Target, killer suppression protein HigA: MYIGYKNSKLKKICKDLKSATKVLPQNIKSDRLFVRMRDLAGFDTMADIPADPPFRLHRWLGKRQSQWTIDIQGLYRIHFVPTGEFDSDENGNPILATVSEIIIVDIGDFHDW

Starting antibody Fv: VH: QVQLVQSGAEVKKPGSSVKVSCKASGGNVSDFILSWVRQAPGQGLEWMGWIYPEYDITNYAQKFQGRVIITADESSNTAYMELNSLKSEDTAVYYCAKRVRPVRLPSGEIKGYNRYIWGQGTMVTVSS VL: DIVLTQTPLSLPVSLGDQASISCRSSQSLLGSNGNRYLHWYLQKPGQSPKLLIYKVSNRDSGVPDRFSGSGSGTDFTLKISRVEAEDLGVYFCSQIGLLYRSTFGAGTKLELK

In silico complex, binder last:
């Protein structure tokens, strides 16, 4: 899968150890983030991302469109949205087997939601 | 059904800026990716960039990086494209466009495949 | 960004002729999901572009069967088996790349001799 980033700050967090260390707590290893990012890039489509641990892919209902989340460690997650060419079902949900491009929109602790 | 209505034609001098508006109706501008494309007289189409307002994401073509600013205002249901430091070669018709994604039915039939809904276009003329 | 090169830039024809338009991309358009996101549009004078062919070879709804698309990898072709007066105009190939970064070919003007 191709991975884009909402902004350059998120791109640095996902690719640079010092940047990741500033965002994640010390008890959450930044290499766990990099393993998730490598694995995410290695899937062909969103349908290949496991719904089971350690990824636990699921939808997070946003204001008008859902974000998608996977776990890093503990309460820390990666939020992303499908992009590029893909098909939807009649209810407007993405058909995950047709989604080969995503944009990372947030990283952090989302339990306060 | 979304409709896109753009602001009127403009005549600008070199070095100035233009801000073209694109008002949506029949849908919310925050709910979709809105693209900006231009066409110089007698020439092909040129993608400038897009905005995805729900997530506050923009993406610009390399040629326009640093000169183009694409924004959206949910309260007025309007997107904007601002092009700075205008040159005569920026004379073109500027379009906003909304992408329509295909819907795959349970039957396997696909409806509404990968179309754009286009605004009517805005002529911007850059002359001294 | 991906460059699309169309040939010819001008194609004079007589009504009833077969027409063939080529589009070459600077990189493969094969997506990780096996899809090829190369599309063909027709723009008539004073009109916005209208979709003809999507994903290389699929006709849009209402497009006559005299239009066909083919190709693989970097080389793509639009054919018109019998040109009619309503087919005159400018034909563009287009690709929607990673993160919706679109590019267009320069266009091929189909015109009467």
């Amino acid at each position: 899968m191709y991975i884009g980033y909402k902004n350059s700050k998120l791109k640095k967090i996902c690719k640079d150890l010092k940047s990741a260390t500033k965002v994640l707590p010390q008890n959450i290893k930044s290499d766990r983030l990099f393993v998730r990012m490598r694995d995410l890039a290695g899937f062909d489509t969103m349908a290949d991302i496991p719904a089971d641990p350690p990824f636990r892919l699921h939808r997070w209902l946003g204001k008008r469109q859902s974000q998608w989340t996977i776990d890093i460690q503990g309460l820390y997650r990666i939020h992303f949205v499908p992009t590029g060419e893909f098909d939807s079902d009649e209810n407007g949900n993405p058909i995950l087997a047709t989604v080969s491009e995503i944009i990372i929109v947030d990283i952090g602790d989302f339990h306060d939601w | 059904q979304v409709q896109l209505v753009q602001s009127g034609a403009e005549v600008k001098k070199p070095g100035s800026s233009v801000k073209v508006s694109c008002k949506a109706s029949g849908g919310n501008v925050s709910d979709f990716i809105l693209s900006w494309v231009r066409q110089a007289p007698g020439q092909g189409l040129e993608w400038m960039g897009w905005i995805y307002p729900e997530y506050d994401i923009t993406n610009y073509a390399q040629k326009f990086q640093g000169r183009v600013i694409i924004t959206a205002d949910e309260s007025s249901n309007t997107a904007y494209m601002e092009l700075n430091s205008l040159k005569s070669e920026d004379t073109a018709v500027y379009y906003c466009a909304k992408r329509v994604r295909p819907v795959r039915l349970p039957s396997g039939e696909i409806k509404g495949y990968n179309r754009y809904i286009w605004g009517q276009g805005t002529m911007v003329t850059v002359s001294s | 960004d991906i460059v699309l090169t169309q040939t010819p830039l001008s194609l004079p024809v007589s009504l009833g002729d077969q027409a063939s338009i080529s589009c070459r991309s600077s990189q493969s358009l094969l997506g990780s999901n096996g899809n090829r996101y190369l599309h063909w549009y027709l723009q008539k004078p004073g009109q916005s572009p209208k979709l003809l062919i999507y994903k290389v070879s699929n006709r849009d709804s209402g497009v006559p069967d005299r239009f066909s698309g083919s190709g693989s990898g970097t080389d793509f072709t639009l054919k018109i088996s019998r040109v009619e007066a309503e087919d005159l105009g400018v034909y563009f190939c287009s690709q929607i790349g990673l993160l919706y970064r679109s590019t267009f070919g320069a266009g091929t003007k189909l015109e009467l001799k």

The site combined the target's strand residues Y2, G4, Q67, V81, E101, I103 and V105 with loops bearing K6, R64, Q65 and the acidic stretch from G84 to E90. Binder residues are marked HC (heavy chain) or LC (light chain) and numbered sequentially along each chain; unmarked residues are the target's. All structures and binding changes here were computational predictions, not observations.

Mutant 1 was LC Y100->L in CDR-L3, where the tyrosine lay against G84 and hydrogen-bonded to its backbone. The complex was predicted to be far tighter than with the starting design, and this became the baseline. Leucine gave up the hydrogen bond but touched both G84 and E85, while HC Y52 eased off Q65. A smaller nonpolar side chain probably fitted this loop better.

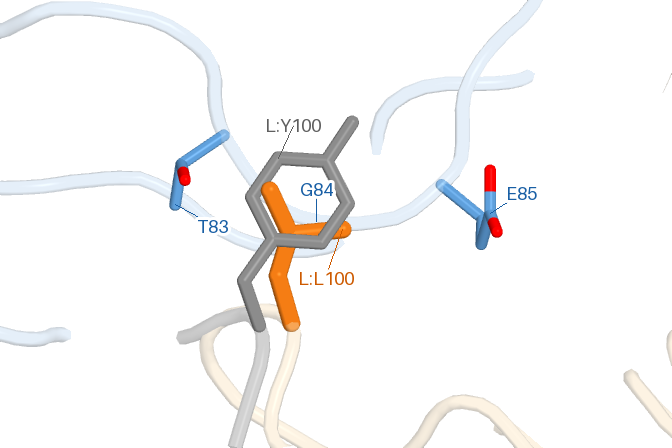
LC Y100->L beside T83, G84 and E85, with the old side chain gray, the new one orange and target residues blue. Throughout, dashed lines are the polar contacts of just the one model drawn; the description keeps to bonds found in a majority of the models.

Mutant 2 was HC R101->Q in CDR-H3. The arginine rested on F86 and hydrogen-bonded to the G84 backbone. The prediction was no real gain or loss, so the baseline stayed. Glutamine still met F86 and bonded to that residue's backbone instead, and LC L100 lost contact with E85. The positive charge seemed dispensable.

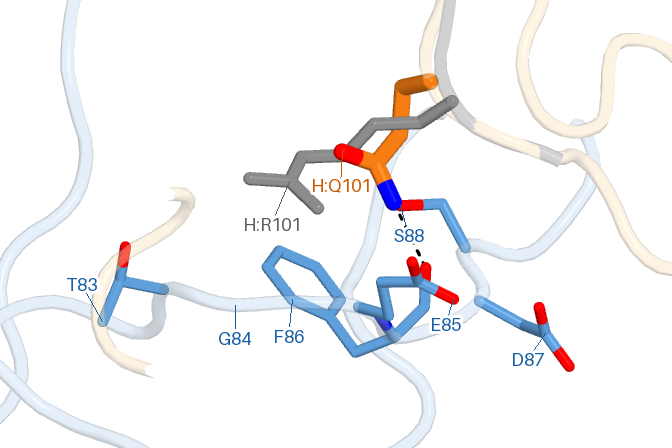
HC R101->Q beside the target loop from T83 to S88.

Mutant 3 paired HC Y55->R in CDR-H2 with LC Y37->R in CDR-L1. The first tyrosine covered Q67, V81 and V105; the second touched E85. Together the edits greatly weakened predicted binding, and no reliable pose emerged. Placing a charge over two valines may have been costly, but neither edit was tested alone.

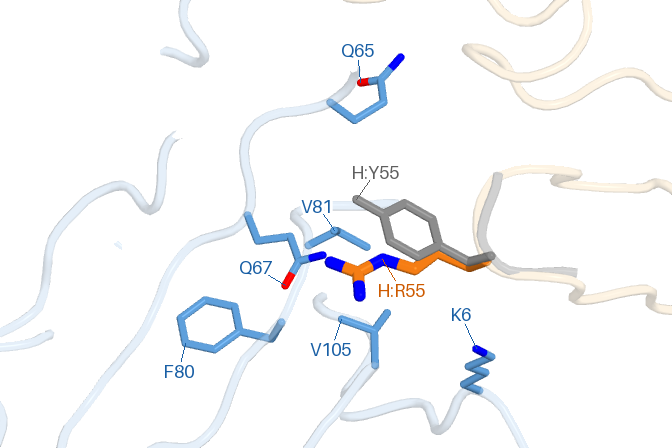
HC Y55->R laid onto the baseline pose, near Q67, V81 and V105.

Mutant 4 combined HC I57->W in CDR-H2 with HC R101->H. The isoleucine contacted K6 and I103, and the arginine G84 and F86. The modelled complex was far looser than the baseline, with the binder's placement uncertain. Tryptophan may have been too bulky, though histidine could have contributed.

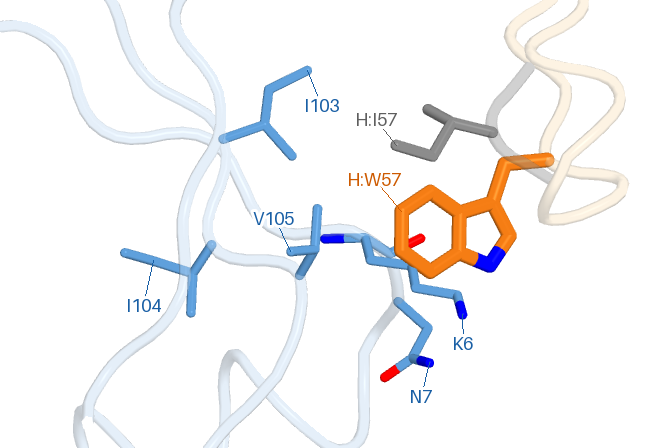
HC I57->W laid onto the baseline pose, near K6 and I103.

Mutant 5 was LC L99->K in CDR-L3. The leucine sat against Y2 and I103, with a backbone hydrogen bond to E101. This one was dropped, as it was predicted to bind far worse. Its contacts could not be assigned, but a charged amine probably suited this largely nonpolar patch poorly.

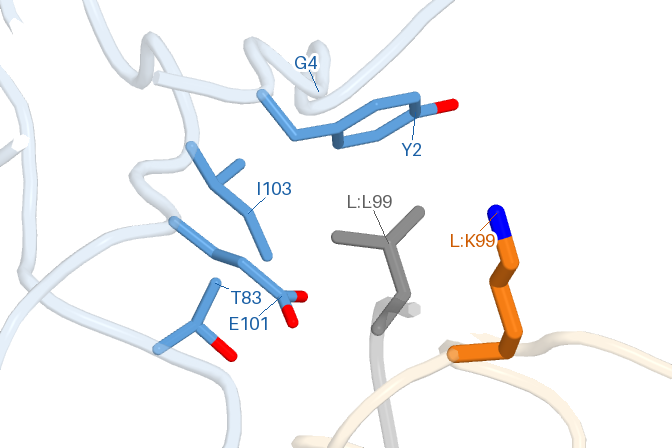
LC L99->K laid onto the baseline pose, near Y2, E101 and I103.

Mutant 6 joined HC P106->H, at a CDR-H3 proline touching E90, with LC L99->N, at the leucine on Y2 and I103. The pair sharply weakened computed binding and gave no trustworthy pose. Lost hydrophobic contact or a less rigid loop could each have been responsible.

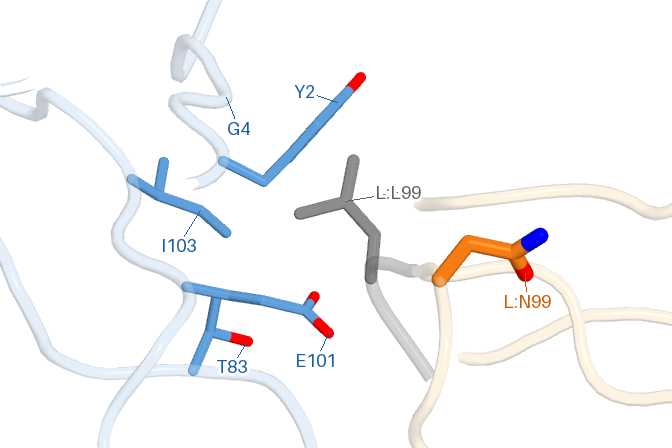
LC L99->N laid onto the baseline pose, near Y2, G4 and I103.

Mutant 7 carried HC I57->V and LC L99->I. Both original residues touched I103, the first also reaching K6 and the second Y2. The complex was predicted to be much looser, and its arrangement was unresolved. Since both edits preserved hydrophobic character, side-chain shape appeared to matter at one or both positions.

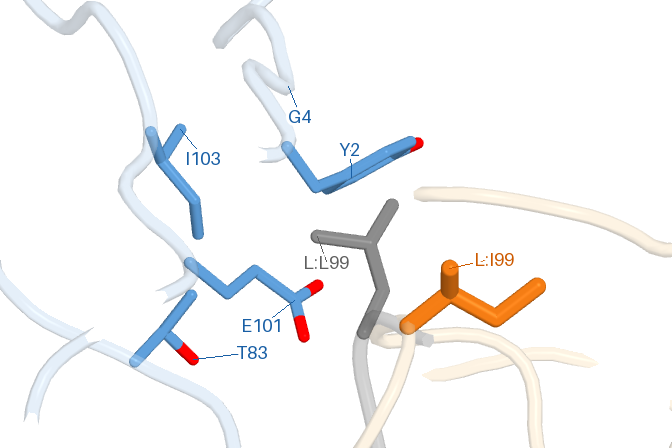
LC L99->I near Y2, T83 and I103.

Mutant 8 combined HC V103->T in CDR-H3 with LC S32->Q in CDR-L1. The valine leaned on E90, and the serine only grazed D44 and S100. It was dropped for far worse predicted binding. Threonine kept the E90 contact, glutamine hydrogen-bonded to the M1 backbone, and LC L100 left E85. These small changes did not explain so large a loss.

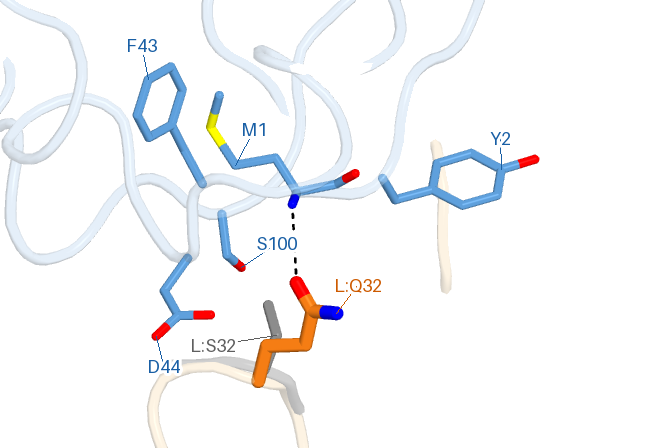
LC S32->Q near M1, D44 and S100.

Mutant 9 was HC I57->E, replacing the isoleucine against K6 and I103. The edit greatly weakened modelled binding, leaving no dependable pose. Any attraction to K6 apparently failed to repay the cost of putting a carboxylate against nonpolar I103.

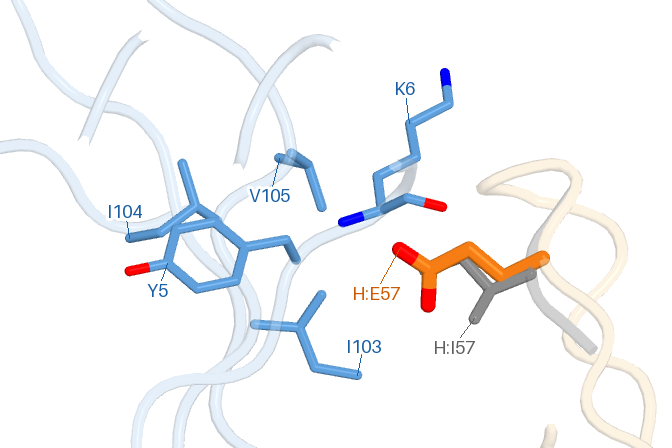
HC I57->E laid onto the baseline pose, near K6, I103 and V105.

Mutant 10 paired HC P106->Y with LC L100->T. The proline touched E90, and the leucine G84 and E85. The complex was expected to be far looser than the baseline. Tyrosine stayed on E90 and added a backbone hydrogen bond, while threonine bonded to T83 and the G84 backbone. HC R99 and HC N114 also gained hydrogen bonds, but HC I57 lost I103. The added polar contacts seemingly could not make up for lost nonpolar packing or proline rigidity.

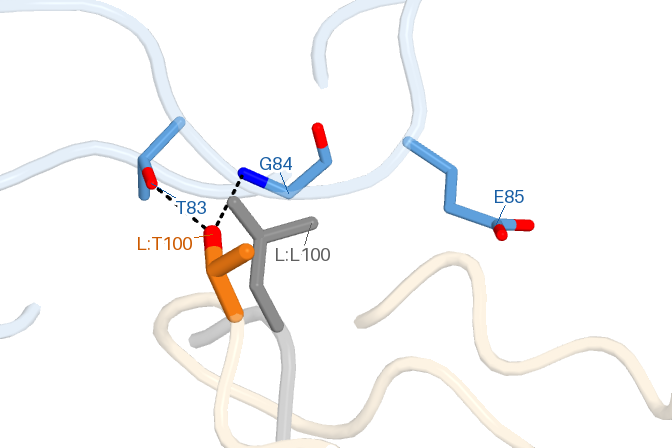
LC L100->T beside T83, G84 and E85.

Mutant 11 was LC L100->R alone, at the same leucine on G84 and E85. It was predicted to bind far worse and was dropped. No settled pose was found, despite the nearby acid. Like the original tyrosine, arginine may have been too large for a spot so close to the target backbone.

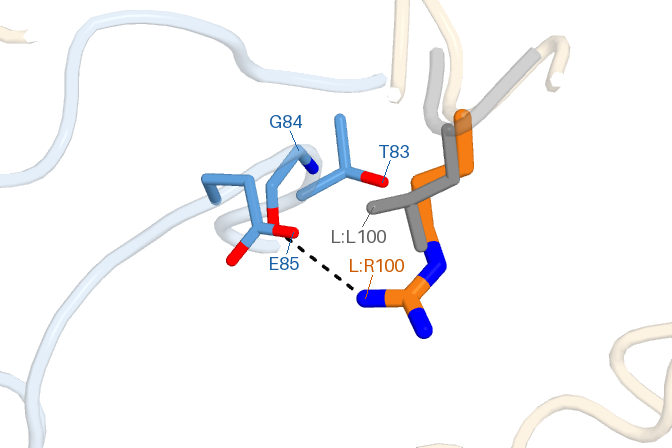
LC L100->R beside T83, G84 and E85.

Mutant 12 was LC G31->R in CDR-L1, where glycine had no persistent contact with the target. The edit strengthened predicted binding and entered the baseline. Arginine formed a salt bridge with E101, while LC N33 lost S100 and LC L100 lost E85. Gaining a charge pair from an unused position probably outweighed those losses.

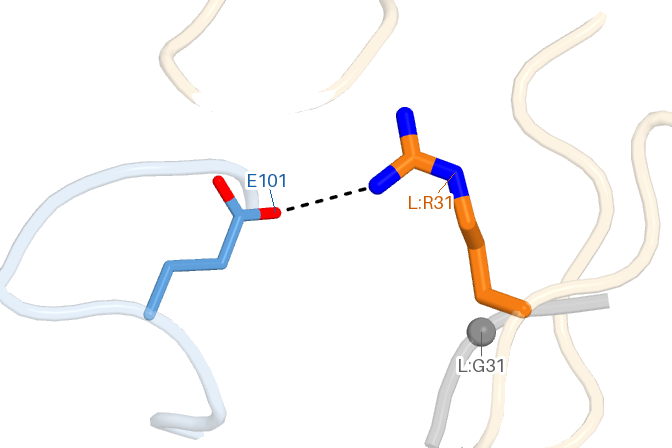
LC G31->R with E101.

Mutant 13 was LC L99->I alone. In this baseline the leucine contacted Y2, G4 and I103, with its backbone bond to E101. The computed complex was looser. Isoleucine kept Y2 and the bond, but exchanged G4 and I103 for T83. Branching closer to the backbone likely made it a poorer match for the strand surface.

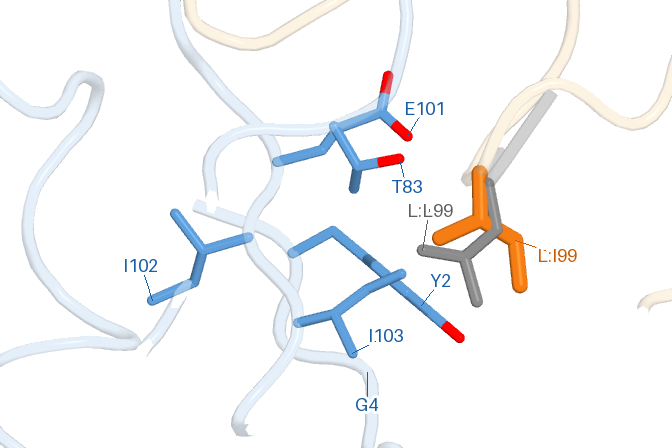
LC L99->I among Y2, G4, T83, E101 and I103.

Mutant 14 combined HC D31->N in CDR-H1 with HC V103->R. The aspartate formed a salt bridge with R64, and the valine touched E90. Predicted binding was worse, and the pair was dropped. Asparagine held no lasting contact, HC E74 also lost its bridge to R64, and arginine merely brushed S88, D89 and E90. The lost bridges plausibly outweighed hydrogen bonds gained elsewhere, though the edits were not separated.

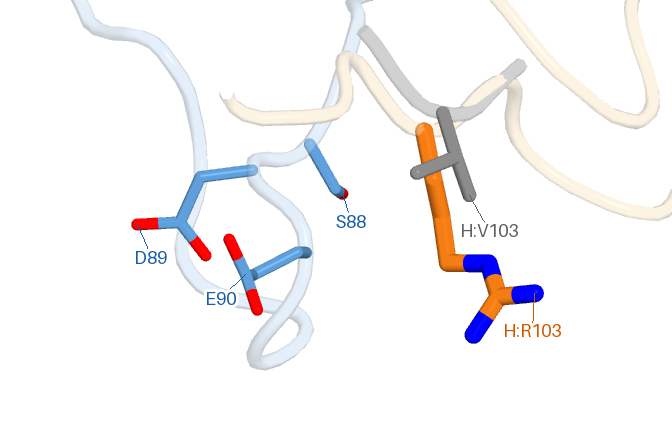
HC V103->R near S88, D89 and E90.

Mutant 15 was HC R104->V in CDR-H3. The arginine made a salt bridge with D87, lay on I95 and paired backbone to backbone with S88. The edit left predicted binding about as it was and was not kept. Valine packed against D87 and I95 and retained the backbone bond, suggesting that the salt bridge was replaceable.

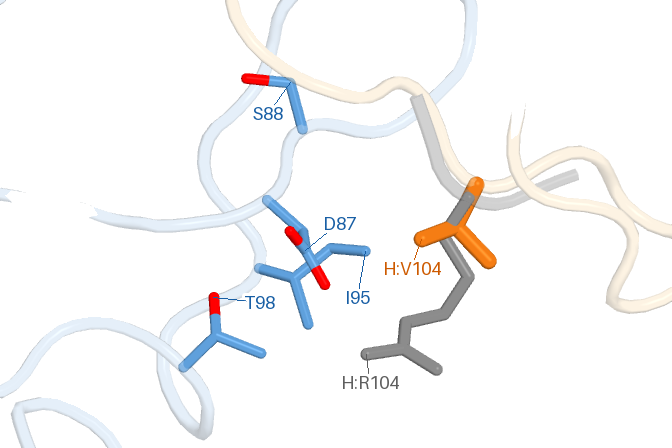
HC R104->V near D87, S88 and I95.

Mutant 16 was HC R104->Y, at the same arginine contacting D87, S88 and I95. The modelled complex was looser than the baseline. Tyrosine rested on D87 and I95, with backbone bonds to S88 and E90. HC E54 gained contact with R64, but HC V103 lost E90. Because uncharged valine had been tolerated, the likelier cause was the ring disturbing the loop's fit.

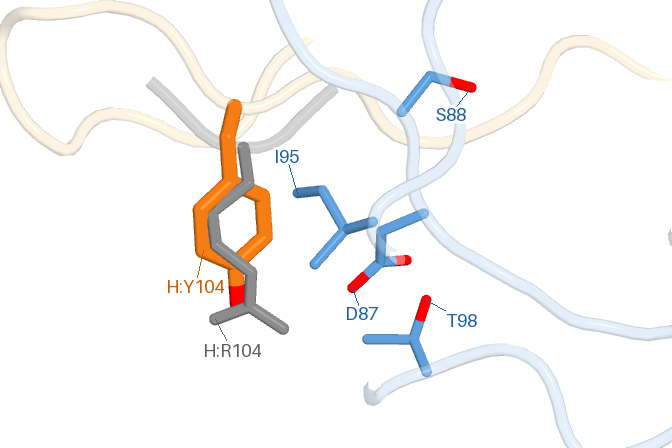
HC R104->Y near D87, S88, I95 and T98.

Mutant 17 paired HC Y52->Q in CDR-H2 with LC L98->H in CDR-L3. The tyrosine only skimmed Q65, while the leucine lay against Y2 and E101. This was a keeper, predicted to bind better. Histidine preserved both contacts and added a hydrogen bond to E101; glutamine made no stable contact. HC L105 gained E90, and LC L99 lost I103. The new hydrogen bond was a plausible source of the gain, but neither edit could be credited alone.

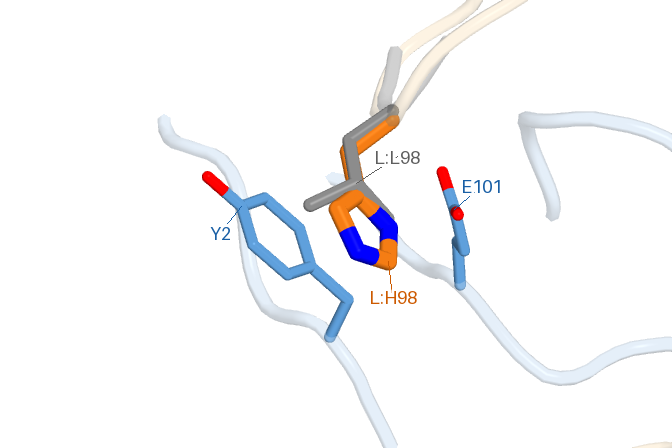
LC L98->H with Y2 and E101.

That mutant was the best design overall. It carried LC Y100->L, LC G31->R, LC L98->H and HC Y52->Q, and was predicted to bind far better than the start, with a confidently modelled interface.

Final design: VH: QVQLVQSGAEVKKPGSSVKVSCKASGGNVSDFILSWVRQAPGQGLEWMGWIQPEYDITNYAQKFQGRVIITADESSNTAYMELNSLKSEDTAVYYCAKRVRPVRLPSGEIKGYNRYIWGQGTMVTVSS VL: DIVLTQTPLSLPVSLGDQASISCRSSQSLLRSNGNRYLHWYLQKPGQSPKLLIYKVSNRDSGVPDRFSGSGSGTDFTLKISRVEAEDLGVYFCSQIGHLLRSTFGAGTKLELK

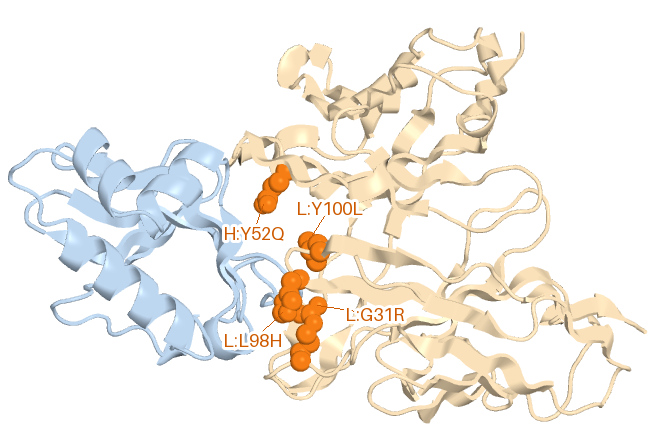
The final complex, with the target pale blue, the binder pale orange and side chains that differ from the start as orange spheres.

Taken together, the predictions favored closely fitting, uncharged side chains on the target's strands: leucine at LC 99 against Y2 and G4, isoleucine at HC 57 against I103 and, on evidence from a paired edit only, tyrosine at HC 55 over Q67 and V81. Beside G84, they preferred leucine at LC 100 to tyrosine or arginine. E101 was the rewarding place for polar partners, with arginine at LC 31 and possibly histidine at LC 98.

Along the acidic loop, CDR-H3 appeared to rely on backbone hydrogen bonds and packing, since HC 101 accepted glutamine and HC 104 accepted valine. The predictions disfavored charge at HC 57, LC 99 and LC 100, even the isomer isoleucine at LC 99, and tyrosine at HC 104. Paired edits also argued, less firmly, against replacing HC P106, HC V103 or HC D31. Extra hydrogen bonds were no assurance of better predicted binding when existing packing or salt bridges were lost.